# Designing a nanobody against the copper chaperone PCu(A)C

How does a binder grip a surface where flexible, oily methionines lie among arginines and stretches of open backbone? The first call for nonpolar contact, the others for well-placed polar partners. This is the problem posed by a site on PCu(A)C, a copper chaperone from Sulfuriflexus, and the binder here is a 124-residue nanobody. All structures and outcomes are computed rather than measured, with each shift in binding taken from how a structure prediction model rates that variant's interface.

Target sequence: MNRPFIFLALLANLLFSPLSRASELSIEDAWIREAPPVSKVQAAYMLIHNRSSDDIAITSASSPLFTRIEFHRTEMTNGLMRMLQEDTLTIPAKGEKHLQPDGTHMMLFNPQRPLKAGDKVPVTLRLGEHGNFAFEVTVKKAGDEAHHPHQHH

Starting nanobody: QVQLQESGGGLVQAGGSLRLSCAASGRTFDIIVMGWFRQAPGKEREFVATVITFLGLTVYADFVKGRFTLSRDNAKNMVYLQMNSLKPEDTAVYYCGANLGGLRITDPRTFNYWGQGTQVTVSS

Co-folded model of the target and the binder:
Amino acid sequence: MNRPFIFLALLANLLFSPLSRASELSIEDAWIREAPPVSKVQAAYMLIHNRSSDDIAITSASSPLFTRIEFHRTEMTNGLMRMLQEDTLTIPAKGEKHLQPDGTHMMLFNPQRPLKAGDKVPVTLRLGEHGNFAFEVTVKKAGDEAHHPHQHH
Amino acid sequence: QVQLQESGGGLVQAGGSLRLSCAASGRTFDIIVMGWFRQAPGKEREFVATVITFLGLTVYADFVKGRFTLSRDNAKNMVYLQMNSLKPEDTAVYYCGANLGGLRITDPRTFNYWGQGTQVTVSS
């Protein structure tokens, strides 16, 4: 007669299991800009959505195809452009963060092999104590992106 | 070392178009910024348009006002400047420049390599 305690504890754990913040992120329009085969760095762009009621902090990113991934922000001051590394990327509660060339972007260092348009790259985001979020990013040529406002040549 | 070679300058009537080309050779993986500057007689060399190569981020001087478009051919290490709606005040020698790591991407004083220049003359 000493097992009802275990049954109740299992139900309580199911009811109070921490919600994974990773399930509240989604990635839209993710791509890596193709670079010449000998390049040491590439950039990635995407739209990151946070459906949760809490800010989500991305503390790092990784891929087996690169030695390092960093977040950078482009800043304009009096007509001069600067690039600043960001240690943490915060996605606001119920909000989004657009990674793009003239703002925040993902920098991928030292590709393990040359990457061409059409190649698929696994990326993992670390959310601190909230776990990991993994997704796939396609390499694209700069002139092929649909969100380009003007297609002048 | 990096070598830069411009081409595509010439004489054009106001309202016309020209396309400038810049070919980079040598140690081209070291190039962080490439782009175009111009110099009219008696004036300082001034920023026109530059690109941060690995980002594809293009920055234009205010006077461009959408008339010029900078593009890049990654496979050939080429940078182009499509110049439309040309005005007499666009008359200058246009230089291709390369920057190997400076953070001031529109300041000609931070550029390490230059081409010989190509003359653009816009008649009224």
């Amino acid at each position: 007669m000493n097992r009802p305690f275990i049954f109740l504890a299992l139900l309580a754990n199911l009811l109070f299991s921490p919600l994974s913040r990773a399930s509240e992120l989604s990635i839209e329009d993710a791509w890596i800009r193709e670079a010449p085969p000998v390049s040491k760095v590439q950039a990635a762009y995407m739209l990151i959505h946070n459906r949760s009621s809490d800010d989500i902090a991305i503390t790092s990113a990784s891929s087996p195809l690169f030695t390092r991934i960093e977040f950078h922000r482009t800043e304009m001051t009096n007509g001069l452009m600067r690039m600043l590394q960001e240690d943490t990327l915060t996605i606001p509660a119920k909000g989004e963060k657009h990674l793009q060339p003239d703002g925040t972007h993902m920098m991928l260092f030292n590709p393990q092999r040359p990457l061409k348009a059409g190649d698929k790259v696994p990326v993992t985001l670390r959310l601190g104590e909230h776990g990991n979020f993994a997704f796939e990013v396609t390499v694209k040529k700069a002139g092929d992106e649909a969100h380009h406002p003007h297609q002048h040549h | 070392q990096v070598q830069l070679q411009e081409s595509g300058g010439g004489l054009v009537q106001a309202g016309g178009s020209l396309r400038l080309s810049c070919a980079a050779s040598g140690r081209t993986f070291d190039i962080i910024v490439m782009g175009w500057f111009r110099q009219a007689p008696g004036k300082e060399r001034e920023f026109v348009a530059t690109v941060i190569t690995f980002l594809g981020l293009t920055v234009y001087a205010d006077f461009v006002k959408g008339r010029f478009t900078l593009s890049r051919d990654n496979a050939k290490n080429m940078v182009y400047l499509q110049m439309n709606s040309l005005k007499p005040e666009d008359t200058a020698v246009y230089y291709c420049g390369a920057n190997l790591g400076g953070l001031r991407i529109t300041d000609p004083r931070t550029f390490n390599y230059w081409g010989q220049g190509t003359q653009v003359t816009v008649s009224s």

Numbering runs sequentially along each chain, without an antibody scheme. In the starting model, the binder's CDR2 meets the target's M81, M83, H105 and M107, CDR3 reaches its G79 and M81, and CDR1 touches its V38. This design is the first lead, and each round alters the current lead.

## Round 1: F29N/T53L/L55F

F29N/T53L/L55F is much less likely to bind, by the model. In the lead, F29 in CDR1 rests on the target's V38. In CDR2, T53 grazes the target's R33, while L55 lies against its H105 and makes a backbone hydrogen bond to its Y45. The variant cannot be placed reliably, so the lost aromatic ring and the added CDR2 bulk are both suspects. The lead stays.

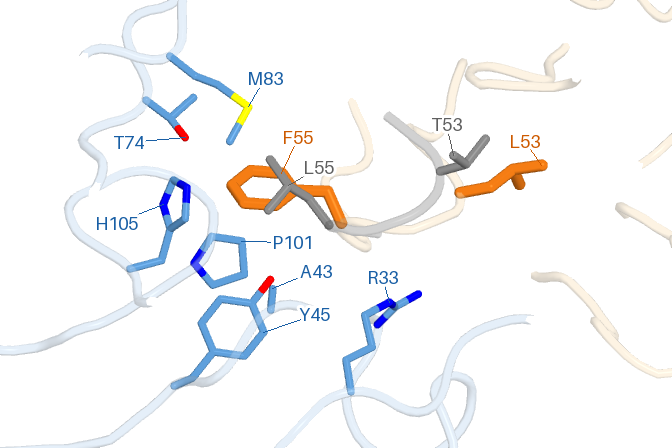
L55F and T53L near the target's R33, Y45 and H105, with old side chains in gray, new ones in orange and target residues in blue. Here and below, any dashes link polar atoms that lie close in one sampled model; the text follows the consensus of the predictions, so the two can differ.

## Round 2: F29I/V59Q/T106Q

With F29I/V59Q/T106Q, predicted binding is essentially unchanged. I29 keeps the contact with the target's V38 and adds its K40. In CDR2, position 59 trades the target's M81 for M76, and in CDR3, Q106 touches the target's G79 without the hydrogen bond T106 made to that backbone. Gains and losses may cancel, and the changes are not kept.

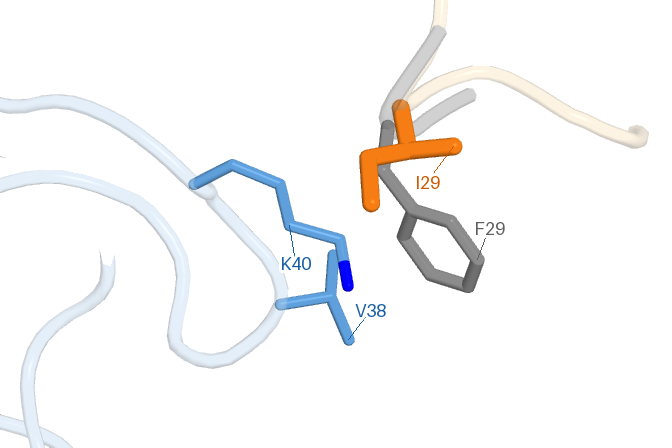
F29I beside the target's V38 and K40.

## Round 3: F54V/R104T/T106N

The model finds F54V/R104T/T106N more likely to bind, and it becomes the current lead. The pose shifts. F54 lay against the target's V41, M83 and M107; the smaller V54 gives up M83, gains Q42 and forms a backbone hydrogen bond to R33. R104 only skimmed the target's L80 and M81, whereas T104 rests on its R82, without bringing a like charge to it. N106 hydrogen bonds to the backbone of both G79 and M81 on the target.

The binder's L103 and I105 also pair, backbone to backbone, with the target's M83 and M81. CDR3 now lies like an added strand along the target, which plausibly explains the gain, though no single change can be credited.

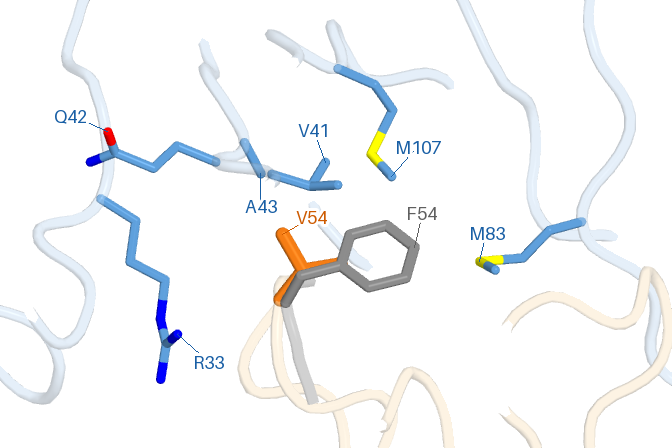
F54V among the target's R33, V41, Q42, M83 and M107.

## Round 4: L57Q/T104K/I105M

L57Q/T104K/I105M is computed to be strongly unfavorable and is dropped. The lead's L57 sits against the target's P101, D102 and P149, T104 against its R82, and I105 against its M81. No dependable pose emerges for the variant. Glutamine may suit the proline-lined surface poorly, lysine could repel the arginine, and methionine lacks the β-branching that favors a strand.

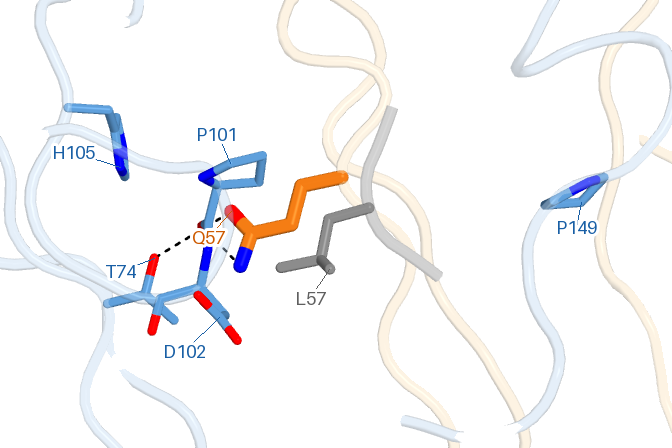
L57Q near the target's T74, P101, D102 and P149.

## Round 5: V59D

V59D reduces predicted binding. Aspartate touches the target's M81 as valine did, but the pose shifts and the binder's T104 picks up the target's L80. A carboxylate beside methionine may give up water without finding a partner, at least in this version of the loop. The lead keeps V59.

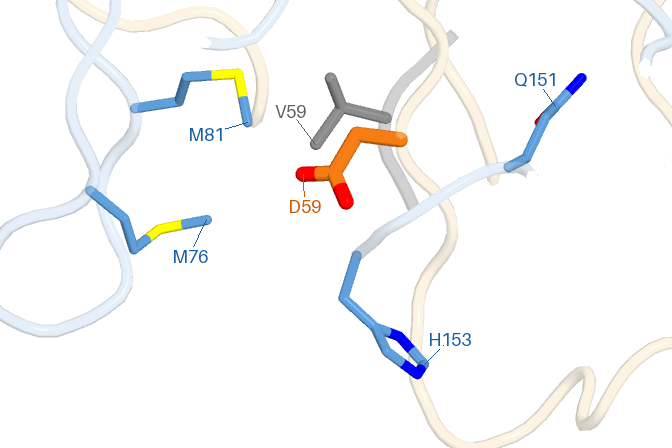
V59D by the target's M76 and M81.

## Round 6: V54L/G56N/T104S/N106I

Predicted binding falls sharply with V54L/G56N/T104S/N106I, which is discarded. In the lead, V54 fits against the target's V41, Q42 and M107, G56 lightly brushes its R33 and H147, and T104 meets its R82. The model cannot settle on a pose for the variant. Isoleucine has no amide to reproduce the hydrogen bonds of N106, and leucine may crowd position 54, but the effects cannot be separated.

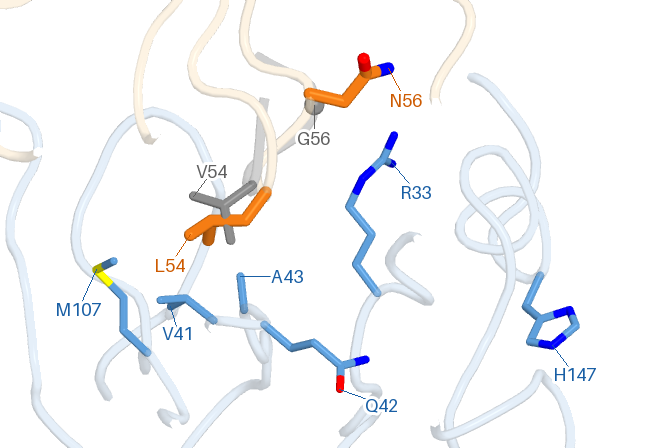
V54L and G56N near the target's R33, V41, Q42 and M107.

## Round 7: I32Q/V33A/L103E

I32Q/V33A/L103E is computed to be favorable and takes over as the current lead. In CDR1, neither I32 nor V33 had a steady target contact; Q32 now reaches the target's M83, while A33 still has none. In CDR3, L103 made a backbone hydrogen bond with the target's M83, and E103 instead lies along its R82 and forms a salt bridge. Charge pairing is an appealing explanation, but the CDR1 changes could contribute too.

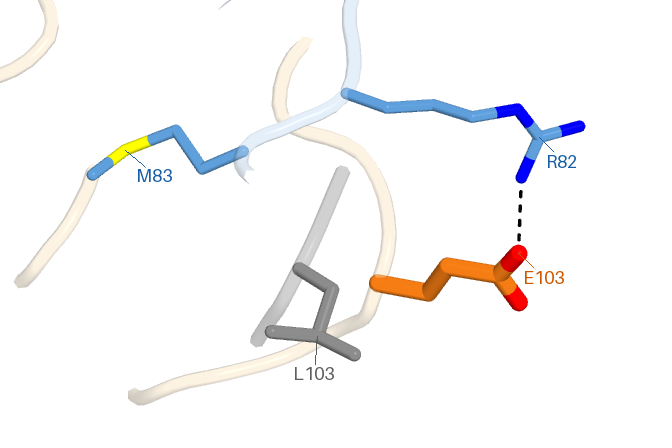
L103E next to the target's R82 and M83.

## Round 8: T53Q

T53Q leaves predicted binding about where it was. Both threonine and glutamine hydrogen bond to the target's R33 through the binder's backbone, which may be why the side chain matters little. T53 stays.

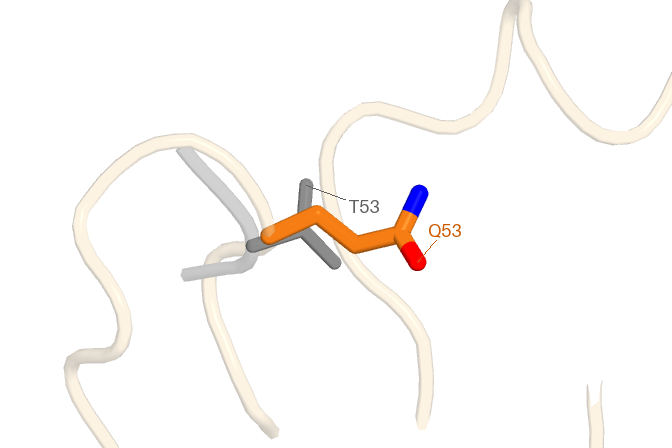
T53Q, with no target residue close enough to be drawn.

## Round 9: E103D

By the model, E103D is about as likely to bind as the lead. The shorter acid loses the salt bridge to the target's R82 but pairs with the backbone of its M83, and the binder's D107 leaves the target's L80. The salt bridge thus seems replaceable, perhaps because the backbone bond compensates. E103 is retained.

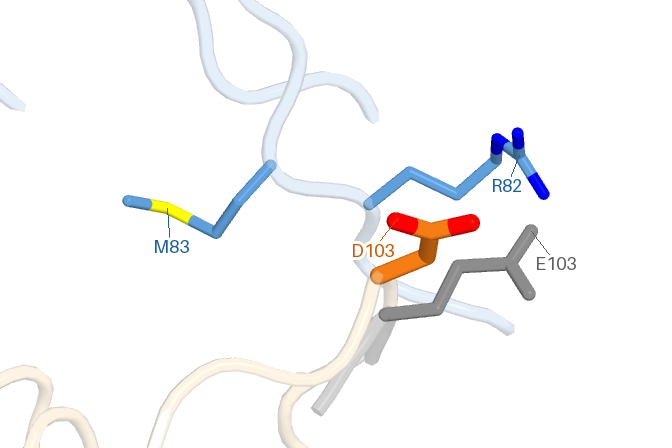
E103D alongside the target's R82 and M83.

## Round 10: V59I/T104S/N106L

For V59I/T104S/N106L, predicted binding is greatly reduced, so the lead stands. Position 59 moves from the target's M81 to its M76 and Q151, and S104 keeps only a faint version of threonine's contact with the target's L80. L106 touches the target's G79 but loses the hydrogen bonds of asparagine.

The binder's I105 also loses its backbone pairing with the target's M81, which E103 takes up, and V54 loses its bond to the target's R33. This suggests that CDR3 slips out of register, possibly for want of N106.

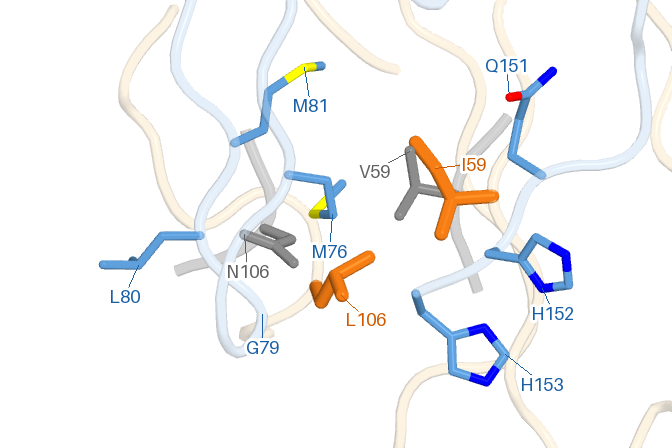
N106L and V59I near the target's M76, G79, L80 and M81.

## Round 11: L55F

L55F alone is computed to be highly unfavorable and is not kept. Leucine touched the target's H105 and made a backbone hydrogen bond to its Y45. Phenylalanine spreads across the target's A43, M83, P101, H105 and M107, but its backbone bonds to R33 instead, and the binder's T53 loses its own bond to that arginine. The ring appears to displace CDR2 despite the wider contact, and may have contributed in round 1 as well.

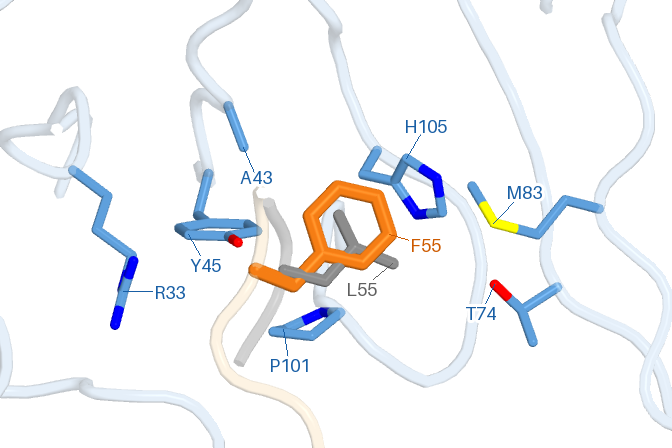
L55F among the target's A43, Y45, M83, P101 and H105.

## Round 12: I105V

Predicted binding improves with I105V, giving a new current lead. Valine, like isoleucine, rests on the target's M81 and pairs with its backbone, so the contacts do not explain the gain. Shedding a carbon while keeping the β-branch may simply ease the fit.

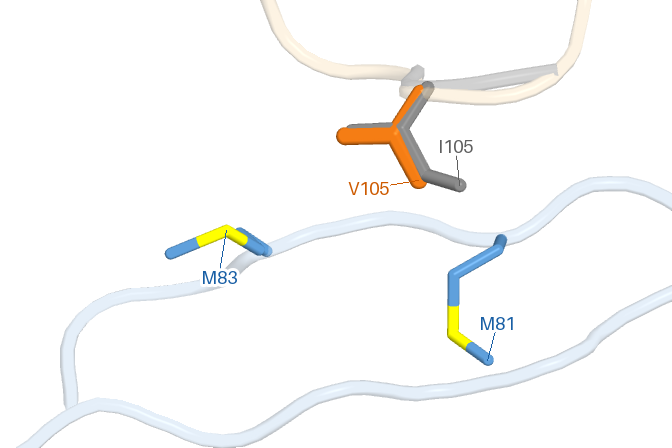
I105V beside the target's M81 and M83.

## Round 13: L55V/T58S/V59A

The model rates L55V/T58S/V59A far less likely to bind, and the lead is unchanged. V55 keeps leucine's links to the target's Y45 and H105 and adds P101. S58 brushes the target's H148 and H150, where T58 had no steady contact. A59 still meets the target's M81, and the binder's F29 gains its K40. The contacts offer no clear cause, though three smaller side chains may fill the interface less well.

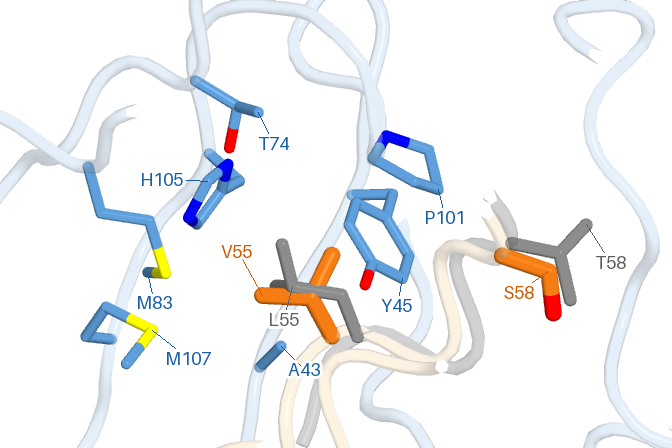
L55V and T58S near the target's Y45, P101 and H105.

## Round 14: I52L/V54F/L55Y/N106L

I52L/V54F/L55Y/N106L brings a large drop in predicted binding and is set aside. The lead's I52 rests on the target's M83, V54 on its V41, Q42 and M107, and L55 on its H105, while N106 bonds to its backbone. The variant's placement is too uncertain to read. An aromatic at 55 and loss of the amide at 106 both echo earlier setbacks, and adjacent rings may overfill the space around CDR2.

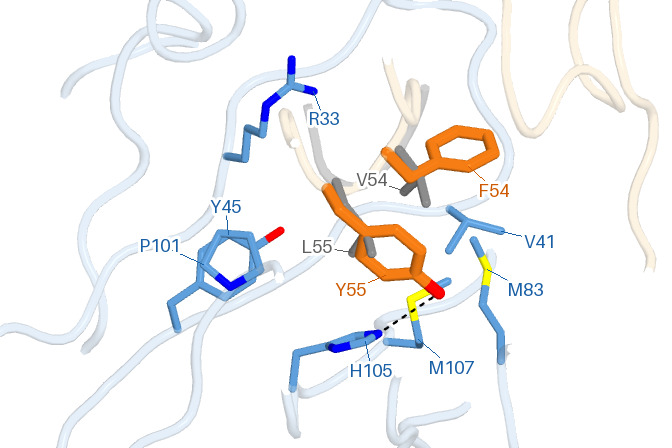
L55Y and V54F near the target's V41, Y45, H105 and M107.

## Round 15: T53N/G56D/V59D/D107I

T53N/G56D/V59D/D107I improves predicted binding and becomes the current lead. N53 loses threonine's backbone bond to the target's R33, but D56 lies against that arginine and forms a salt bridge where glycine hardly made contact. D59 adds the target's M76 to M81, and I107 sits more loosely on its L80 than D107 did. As the pose shifts, the binder's F29, I52 and V54 gain the target's K40, M81 and A43, respectively, and L55 loses its bond to the target's Y45.

The salt bridge is a plausible source of the gain, though it is not tested alone. V59D was unfavorable by itself in round 5, so here it is either better accommodated or outweighed.

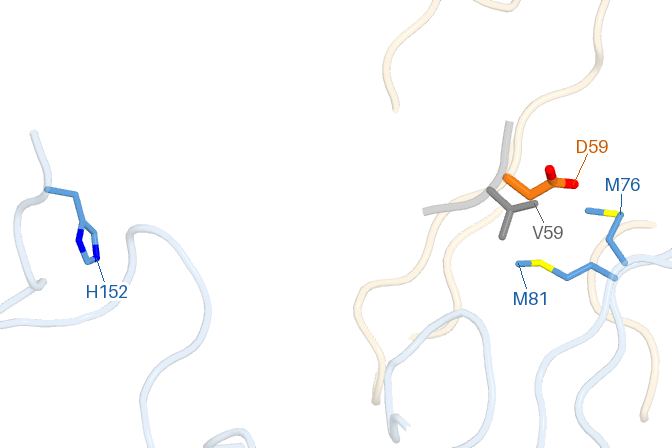
V59D near the target's M76, M81 and H152.

## Round 16: F29V/L57T/V105W

F29V/L57T/V105W is computed to be very unfavorable and is not adopted. In the lead, F29 leans on the target's K40, L57 spans its T74, M81, P101 and D102, and V105 pairs with its M81. The model finds no trustworthy arrangement for the variant. Smaller residues at 29 and 57 may leave gaps, while tryptophan may be too bulky for the CDR3 strand.

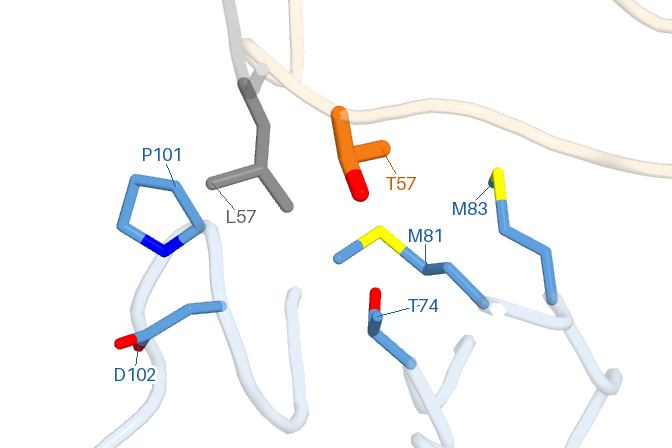
L57T near the target's T74, M81, P101 and D102.

## The best design

The lead from round 15 is the best overall, combining the changes from rounds 3, 7, 12 and 15. Its interface is modelled with confidence, and its predicted binding is far better than that of the start.

Final nanobody: QVQLQESGGGLVQAGGSLRLSCAASGRTFDIQAMGWFRQAPGKEREFVATVINVLDLTDYADFVKGRFTLSRDNAKNMVYLQMNSLKPEDTAVYYCGANLGGETVNIPRTFNYWGQGTQVTVSS

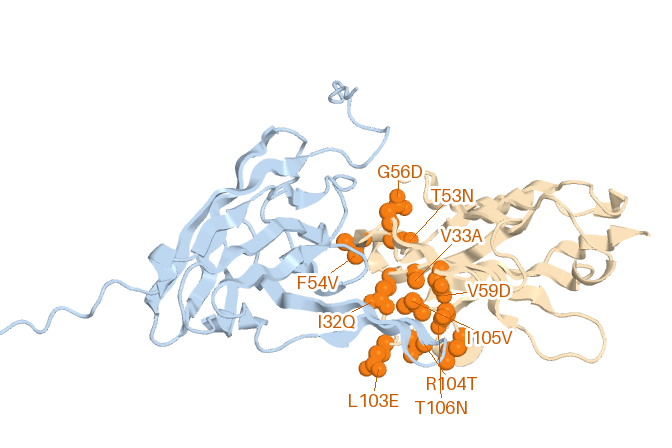
The final complex, with the target in pale blue, the binder in pale orange and side chains that differ from the start as orange spheres.

## What this target wants from a binder

The predictions favor a CDR3 that runs along the target's backbone from G79 to M83. A compact, β-branched valine suits binder position 105, and asparagine at 106 supplies hydrogen bonds to the target's main chain. Threonine at 104 covers the target's L80. At 103, glutamate pairs with the target's R82, though aspartate does about as well without that bridge.

In CDR2, the predictions favor moderately sized aliphatic residues: I52 against the target's M81 and M83, V54 against its V41 and M107, L55 against its Y45 and H105, and L57 against its M81 and P101. An acid at 56 complements the target's R33 and may offset the binder's R72, a like charge close by. Position 53 tolerates several polar residues.

The clearest thing to avoid is an aromatic ring at 55, and aspartate at 59 is unfavorable on its own. Nonpolar residues at 106, polar ones at 57 and larger ones at 105 also accompany large predicted losses, though only alongside other changes.